# Side-chain mutations in a two-helix minibinder against a bacterial GNAT-family acetyltransferase

The target was a GNAT-family acetyltransferase from Bacteria, a member of the enzyme family that transfers acetyl groups from acetyl-coenzyme A.

Target sequence: MTDRSPQRSDFSHRIATPEDAAEISLLMELAIGELQKGFLSPEQIAVSRSIMGLDRTLIADGTYFLIHDIETGQLAASGGWSRRATLYGGDHTAAQRNDALLRPGTDAARIRAMYTHPGFTRRGLGRMILSLCEDAAAAEGFTQLEMGATLAGVPLYEACGYRLIEHTIGASADGVEVPVLRMGKTLA

Starting binder sequence: SKERLRERAREQIRDALDIAVEYLKAARRRGTLSPAITRENLRPAFPNRMQSAQALLDRAERR

Predicted structure:
């Protein structure tokens, strides 16, 4: 009997609804607290929380995916895309919000709010969400995608064909700076 | 400033409590997660948030 690694068939996906907000928020908390430790200092992680969190516009637009472990029902990963200009952040990041609609074929759609439960890392869930988002954006006529990536997310995005466009500072407080890397990909 | 760091630390503690409460309410309403899964998700989240709050307080005291 071969013991197999988890497969995508072990997971289901669906579009988030408002009733999912609390579970998504806890997933984000887990991912921020656990998965950034190899990439940011404790002070940077603390500051980064100001530019992370749930943007309920993604749920209202119907562009946020959830992945559940079928066996247990555990929320394993989340992530989405947007036809609006905001590059990153949650409901509380008002200064960076731009709800303006992007023009398919001209503007790059945004990849937004990608999180993986620490117990489900390295099982291809980030790639699965990106594929769902790219297919959905392409179906609306977008040919380009971009995001404001955390350092922790860069390896996933690079492996999926995204390239660095610009290095920026996404948040700062009292001399602590949190980098955000703008990355992009042109769809075939 | 030191006052902004302390304010951020207090907000992070308050936010962690709000997240935990809303998660527990949702889990009860849905009946979709076992108590074990609920505990597994909450156990690491709160200490991680407290660590972030403590990092801001430690910085405020160093400056």
């Amino acid at each position: 009997m071969t013991d197999r690694s988890p497969q995508r068939s072990d997971f289901s996906h669906r579009i988030a609804t408002p009733e999912d907000a609390a579970e998504i928020s806890l997933l984000m908390e887990l991912a921020i607290g656990e998965l950034q430790k190899g990439f940011l200092s404790p002070e940077q992680i603390a500051v980064s929380r100001s530019i992370m969190g749930l943007d309920r516009t993604l749920i209202a637009d119907g562009t946020y995916f959830l992945i559940h472990d079928i066996e247990t029902g555990q929320l394993a990963a989340s992530g989405g895309w947007s036809r609006r200009a905001t590059l990153y952040g949650g409901d509380h990041t008002a200064a960076q919000r731009n709800d303006a609609l992007l023009r398919p074929g001209t503007d790059a759609a945004r990849i937004r709010a990608m999180y993986t439960h620490p117990g489900f890392t390295r099982r291809g869930l980030g790639r699965m969400i990106l594929s769902l988002c790219e297919d959905a954006a392409a179906a609306e006529g977008f040919t380009q995608l971009e995001m404001g990536a955390t350092l922790a997310g860069v390896p996933l995005y690079e492996a999926c064909g995204y390239r660095l466009i610009e290095h920026t500072i996404g948040a700062s407080a009292d001399g602590v700076e949190v980098p955000v890397l703008r990355m992009g990909k042109t769809l075939a | 400033s030191k006052e902004r760091l302390r304010e951020r630390a207090r907000e992070q503690i308050r936010d962690a409590l709000d997240i935990a409460v809303e998660y527990l309410k949702a889990a009860r309403r849905r009946g979709t997660l076992s108590p074990a899964i609920t505990r597994e998700n909450l156990r690491p989240a709160f200490p991680n948030r407290m660590q972030s709050a403590q990092a801001l307080l430690d910085r405020a005291e160093r400056r």

All structures here are computed models, and whether each mutant would bind better or worse was likewise predicted, never measured.

## The site and the starting binder

The site on the target was largely helical, formed by residues between Glu19 and Glu34 and between Pro42 and Arg49. Loop residues, among them Lys37, Thr72 to Gln74, His117 and Asp174, lay around it. Greasy patches at Leu26, Leu30 and Ala46 sat among charged side chains, many of them acidic.

The 63-residue binder met this surface with two helices. From helix 1, binder Ile19 and Tyr23 packed against target Leu26, while binder Arg30 formed salt bridges with target Asp20 and Glu23. From helix 2, binder Asn41 hydrogen-bonded to target Gln74 and His117, binder Asn48 to target Glu34, and binder Arg49 paired with target Glu29. Near the end of that helix, binder Arg59 and Arg62 formed salt bridges with target Glu43.

Below, "the parent" means the best design at that point, and each mutant is compared with it.

## The connecting loop and helix 2

The first mutant combined two mutations, threonine 32 to arginine and glutamate 40 to serine, and was predicted to grip the target more tightly than the starting binder. It became the parent. Neither original side chain had a steady contact with the target. Arg32, in the loop between the helices, now lightly touched target Gly73, and Ser40 hydrogen-bonded to target Gln74. Farther away, binder Arg59 and Arg63 lost their salt bridges with target Asp174, while binder Arg8 gained one. The new polar contact at Gln74 may have helped, but the two mutations arrived together and their effects could not be separated.

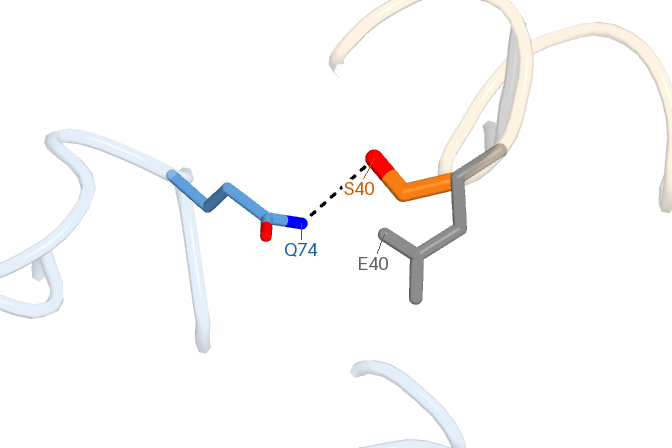
Close-up of glutamate 40 to serine, with target Gln74; the old side chain is gray, the new one orange and the target residue blue. The close-ups each come from a single predicted structure, whose polar contacts are dashed; only those that persist from model to model count as bonds in the text.

With asparagine 48 to lysine and glutamine 51 to tyrosine, both on helix 2, predicted binding suffered badly, and the parent was kept. In the parent, Asn48 packed on target Gly33 and hydrogen-bonded to target Glu34 and Lys37, whereas Gln51 made only slight contact with target Lys37 and Pro42. The model could not place the mutant reliably, so no new contacts can be described. Losing the Asn48 contacts is a plausible cause, although the tyrosine cannot be excluded.

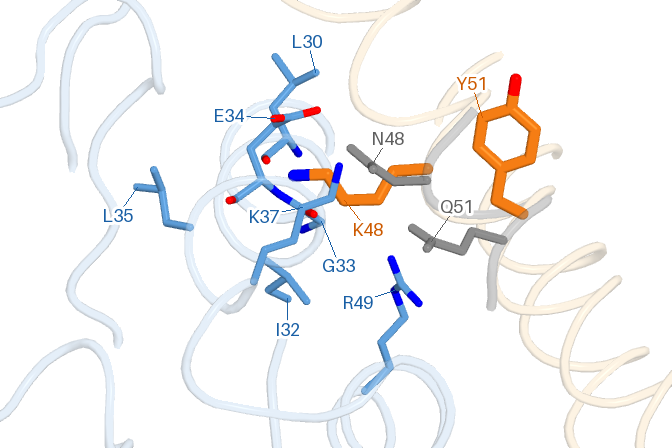
Close-up of asparagine 48 to lysine and glutamine 51 to tyrosine, laid onto the earlier design's pose, with target Gly33, Glu34 and Lys37 among the residues drawn.

The next mutant carried serine 40 to aspartate alone and was predicted to fall far behind the parent, which stayed in place. The parent's Ser40 hydrogen-bonded to target Gln74. No trustworthy placement was obtained for the aspartate version, and the contacts do not explain why so small a change should have cost so much.

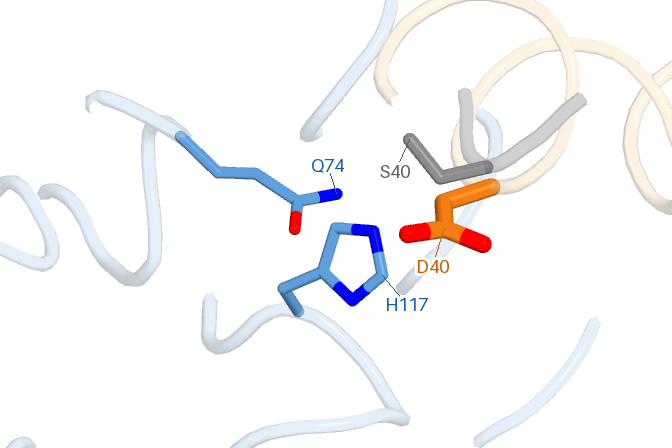
Close-up of serine 40 to aspartate, with target Gln74 and His117.

The mutant with serine 40 to glutamate and arginine 63 to serine was predicted to grip the target about as tightly as the parent, and neither mutation was kept. Glu40 lost the hydrogen bond to target Gln74 and found no steady replacement. Position 63, at the binder's far end, had no steady contact before or after. Elsewhere, binder Arg59 gained a hydrogen bond to the backbone of target Gly175, while binder Gln12 lost one to the backbone of target Ala46. The bond from Ser40 therefore appeared dispensable, and negative charge alone is unlikely to account for the aspartate result.

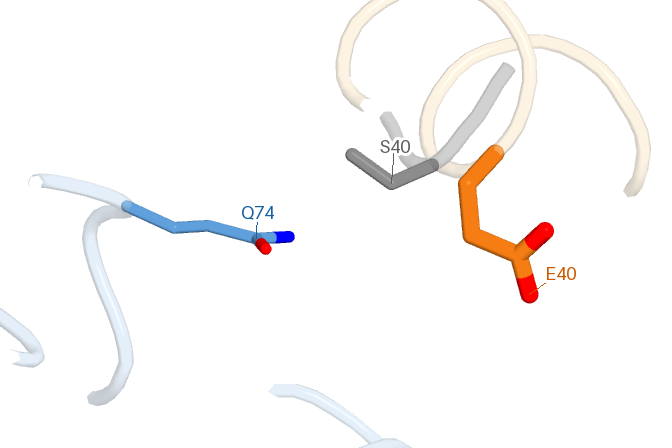
Close-up of serine 40 to glutamate, with target Gln74.

## The helix 1 face

With isoleucine 19 to asparagine on helix 1 and arginine 32 back to threonine in the loop, predicted binding suffered, and the parent was retained. Ile19 had packed on target Leu26; Asn19 made only a slight contact with target Glu29. Arg32 gave up its light touch on target Gly73. A polar asparagine is probably a poor partner for greasy Leu26, but the share owed to position 32 remains unknown.

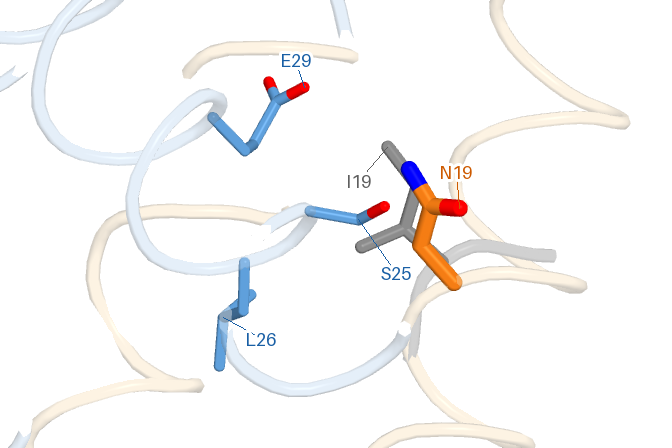
Close-up of isoleucine 19 to asparagine, with target Ser25, Leu26 and Glu29.

The mutant carrying tyrosine 23 to aspartate, also on helix 1, was predicted to underperform the parent by a wide margin and was set aside. Tyr23 had packed on target Glu23 and Leu26. The aspartate version had no dependable modelled pose. The likely reason is that aspartate exchanged a broad aromatic ring for a small negative charge beside an acidic target residue.

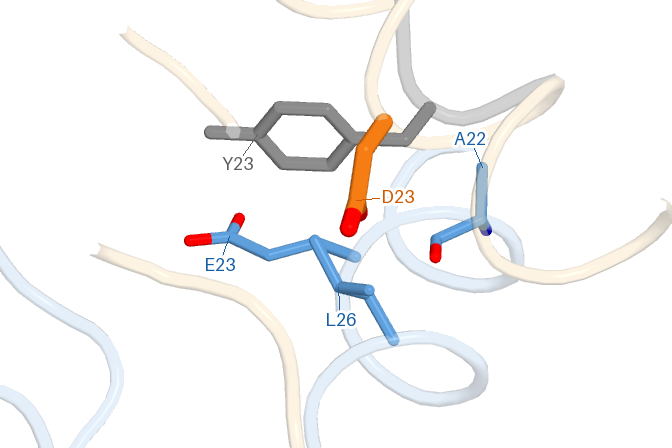
Close-up of tyrosine 23 to aspartate, laid onto the earlier design's pose, with target Ala22, Glu23 and Leu26.

## The central face of helix 2

The double mutant with asparagine 48 to serine and serine 52 to aspartate was predicted to grip the target far less tightly, so the parent remained. Asn48 had contacted target Gly33, Glu34 and Lys37, while Ser52 had packed on target Ala46 and hydrogen-bonded to target Arg49. The mutant's position on the target could not be modelled with confidence. Serine is shorter than asparagine and may not have met the same partners, but the pairing leaves the aspartate's effect unresolved.

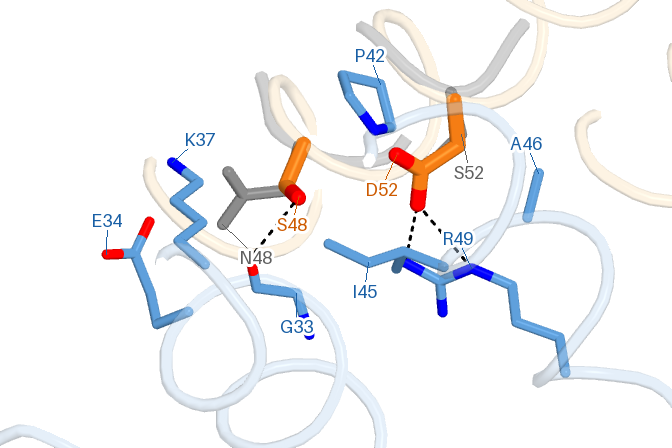
Close-up of asparagine 48 to serine and serine 52 to aspartate, with target Gly33, Glu34, Ala46 and Arg49 among the residues drawn.

With proline 44 to isoleucine on helix 2, predicted binding improved, and this mutant became the new parent. Pro44 had made only slight contact with target Leu30; Ile44 packed on both Leu30 and Glu34. Elsewhere, binder Arg32 gained a salt bridge with target Glu23 and binder Leu33 packed on target Gly73. In exchange, binder Ser40 lost its hydrogen bond to target Gln74, and binder Gln12 and Arg49 lost packing on target Ala46 and Glu29. The fuller greasy contact with Leu30 probably contributed to the gain.

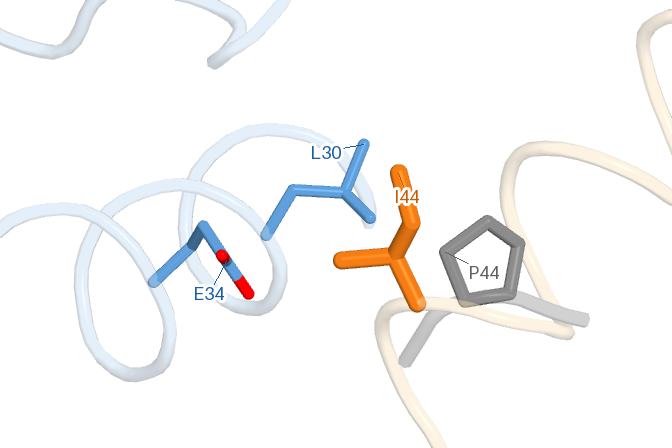
Close-up of proline 44 to isoleucine, with target Leu30 and Glu34.

The mutant carrying serine 52 to glutamate as its only mutation was predicted to match the parent, and the mutation was not adopted. Glu52 packed on target Ile45 and Ala46 and replaced the hydrogen bond to target Arg49 with a salt bridge. Binder Gln12, Arg49 and Gln51 also gained packing, but binder Leu33 lost its contact with target Gly73 and binder Asn41 its packing on target Leu26. The gains and losses may have offset each other.

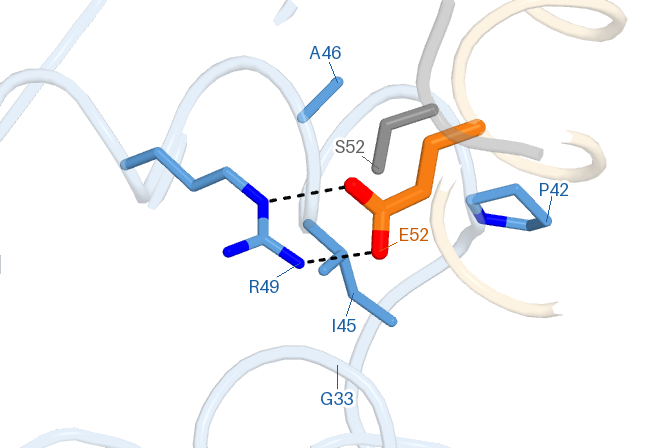
Close-up of serine 52 to glutamate, with target Ile45, Ala46 and Arg49 among the residues drawn.

The arginine 49 to lysine mutant was predicted to grip the target much less tightly, and the parent stood. Binder Arg49 formed a salt bridge with target Glu29 and packed on target Arg49 despite their like charges. Lysine kept the positive charge, yet the model gave it no reliable pose. Charge alone was evidently not enough; arginine's larger, flatter head group may have been what mattered.

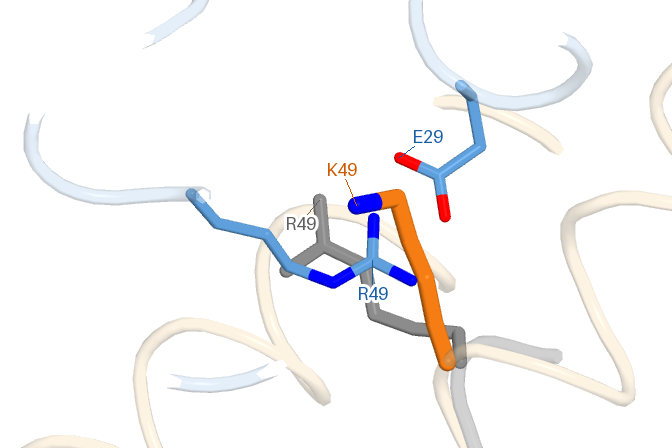
Close-up of arginine 49 to lysine, laid onto the earlier design's pose, with target Glu29 and Arg49.

With glutamine 12 to arginine on helix 1 and asparagine 48 to arginine on helix 2, predicted binding suffered severely, and neither mutation was taken up. Gln12 had hydrogen-bonded to the backbone of target Ala46 and to target Arg49, while Asn48 had held its contacts with target Gly33, Glu34 and Lys37. No firm pose emerged for the mutant. Both arginines would have placed positive charge near a basic target residue, a possible source of repulsion, but their separate effects are unknown.

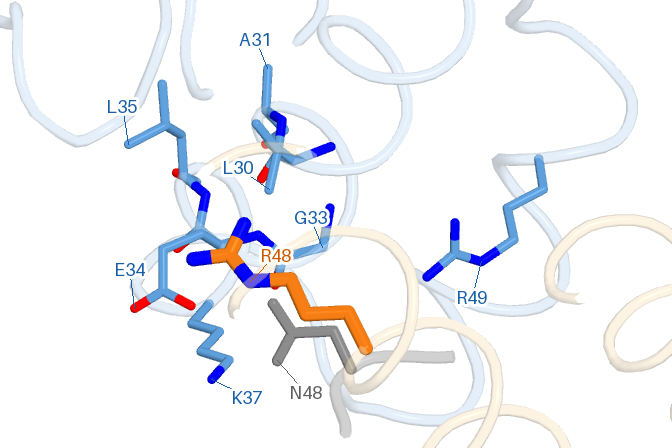
Close-up of asparagine 48 to arginine, laid onto the earlier design's pose, with target Gly33, Glu34 and Lys37 among the residues drawn.

The mutant carrying arginine 49 to glutamate and arginine 62 to isoleucine was predicted to underperform the parent heavily, and the parent was unchanged. Arg49 had paired with target Glu29, and Arg62 had formed a salt bridge with target Glu43. The model offered no pose worth interpreting. Glutamate would have faced another acid at Glu29, which probably hurt, while isoleucine could not have kept the salt bridge at Glu43. How much each contributed is unresolved.

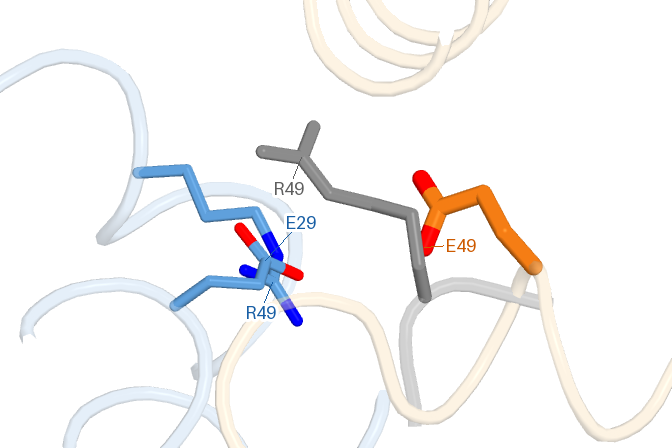
Close-up of arginine 49 to glutamate, laid onto the earlier design's pose, with target Glu29 and Arg49.

## The loop and the start of helix 2

The leucine 33 to glutamine mutant was predicted to grip the target far less tightly, leaving the parent in place. Leu33, in the connecting loop, had packed on target Gly73, and no credible pose was found with glutamine there. Exchanging a greasy side chain for a polar one may have weakened this region. Loss of the Gly73 contact does not explain the size of the drop, however, because the mutant with Glu52 alone had lost it at no predicted cost.

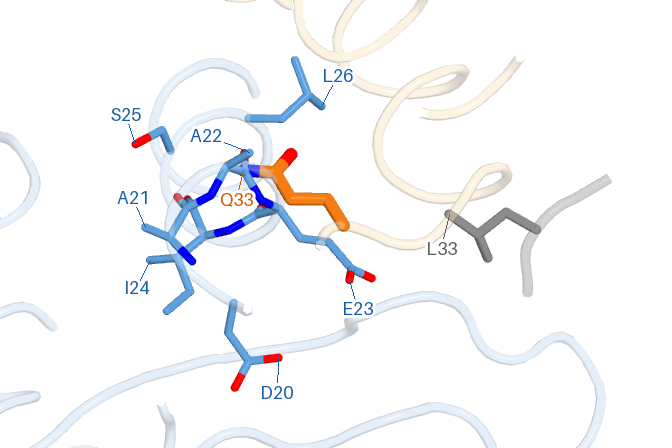
Close-up of leucine 33 to glutamine, laid onto the earlier design's pose, with target residues Asp20 to Leu26.

With threonine 38 to valine and serine 52 to glutamate, both on helix 2, predicted binding improved, and the pair entered the new parent. Position 38 had no steady contact with the target before or after. Glu52 again packed on target Ile45 and Ala46 and formed a salt bridge with target Arg49. Binder Gln12 packed on target Ala46, binder Arg30 gained a salt bridge with target Glu23, and binder Ile37 packed on target Gln74. Since Glu52 alone had left predicted binding level, the gain seemed to need Val38, by itself or in combination. The contacts do not show how.

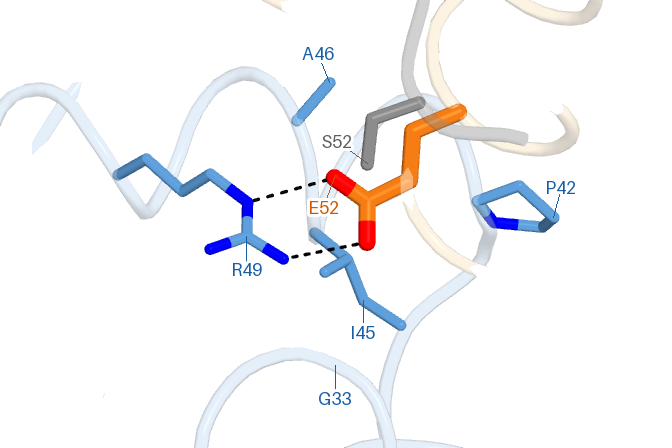
Close-up of serine 52 to glutamate in the mutant that also carried threonine 38 to valine, with target Ile45, Ala46 and Arg49 among the residues drawn.

## Alanine 16 on helix 1

The mutant carrying alanine 16 to phenylalanine was predicted to trail the parent by a wide margin and was not adopted. Ala16 had no steady contact with the target, and the model could not settle on a pose for the phenylalanine version. The added bulk may simply not have fitted between the two proteins.

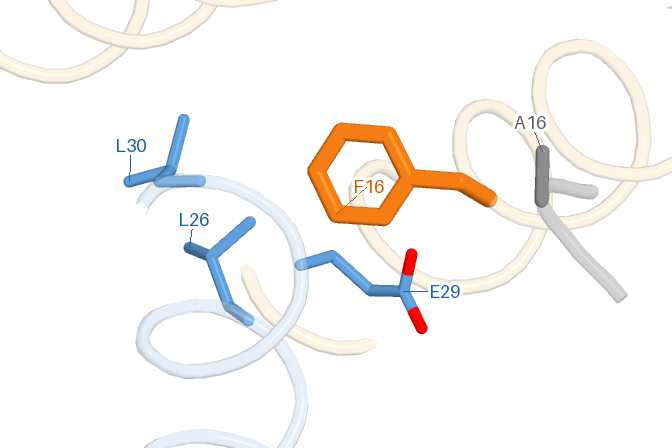
Close-up of alanine 16 to phenylalanine, with target Leu26, Glu29 and Leu30.

The double mutant with alanine 16 to phenylalanine and lysine 25 to glutamate was predicted to grip the target far less tightly, and the parent was kept. Here Phe16 did pack on target Leu26 and Glu29, but the whole binder shifted. Binder Ile19 lost its packing on those same two residues, and binder Gln12 lost its hydrogen bond to the backbone of target Ala46. Binder Leu5 gained packing on target Val47 and Val176, and binder Arg6 a salt bridge with target Glu43. Position 25 had no steady contact in either form. The large phenylalanine probably displaced better-placed neighbors.

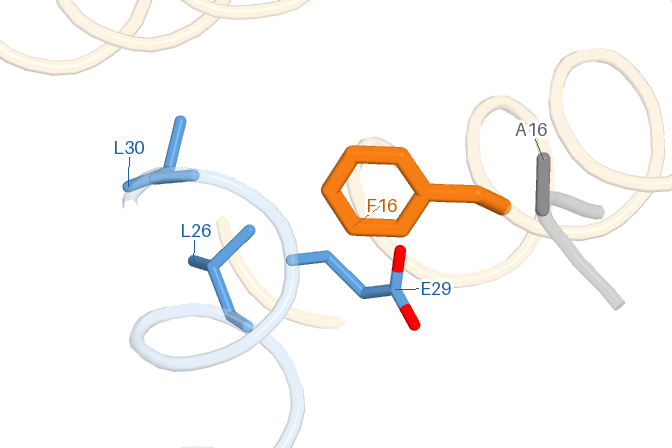
Close-up of alanine 16 to phenylalanine in the mutant that also carried lysine 25 to glutamate, with target Leu26, Glu29 and Leu30.

## The final binder

The best design was the parent that gained Val38 and Glu52. Relative to the starting binder it carried Arg32, Val38, Ser40, Ile44 and Glu52, and it was predicted to bind far better.

Final binder sequence: SKERLRERAREQIRDALDIAVEYLKAARRRGRLSPAIVRSNLRIAFPNRMQEAQALLDRAERR

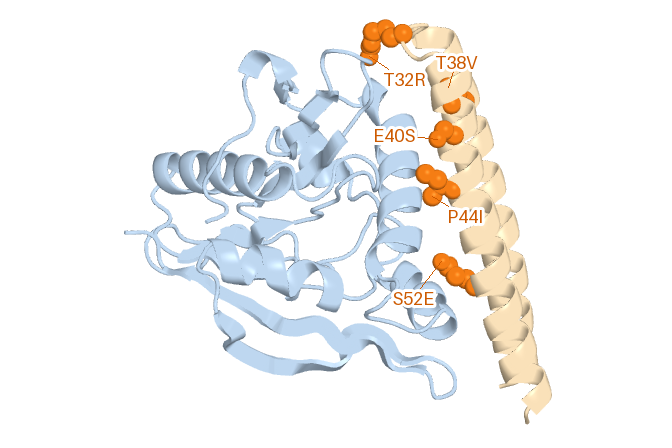
The whole final complex, with the target pale blue, the binder pale orange and the side chains that differ from the starting binder shown as orange spheres.

## What this target wants from a binder

The predictions favored greasy side chains over the target's Leu26 and Leu30. On helix 1, that meant isoleucine at 19 and an aromatic residue at 23; aspartate at 23 was strongly disfavored, and asparagine at 19 lost ground in a mutant that also changed position 32. On helix 2, isoleucine at 44 was favored over proline. Position 16 was better left small, since phenylalanine fared badly both times, even when it touched the target. In the loop, leucine was favored over glutamine at 33.

The central polar positions looked exacting. Arginine at 49, opposite target Glu29, was not replaceable by lysine, and glutamate there also failed, though alongside another mutation. Asparagine at 48 was the safest choice near target Glu34 and Lys37: lysine, serine and arginine all accompanied large predicted losses, each with a second mutation present. At 52, glutamate suited target Arg49 but brought a predicted gain only together with valine at 38.

Position 40 calls for caution. Serine and glutamate were both tolerated and aspartate was not, so neither charge nor the bond to target Gln74 gives a simple rule. Binder Arg30, Asn41 and Arg59 also made prominent contacts in the final model, with target Asp20 and Glu23, Gln74 and His117, and Glu43 respectively. They were never mutated, so their importance is inferred from the modelled contacts alone.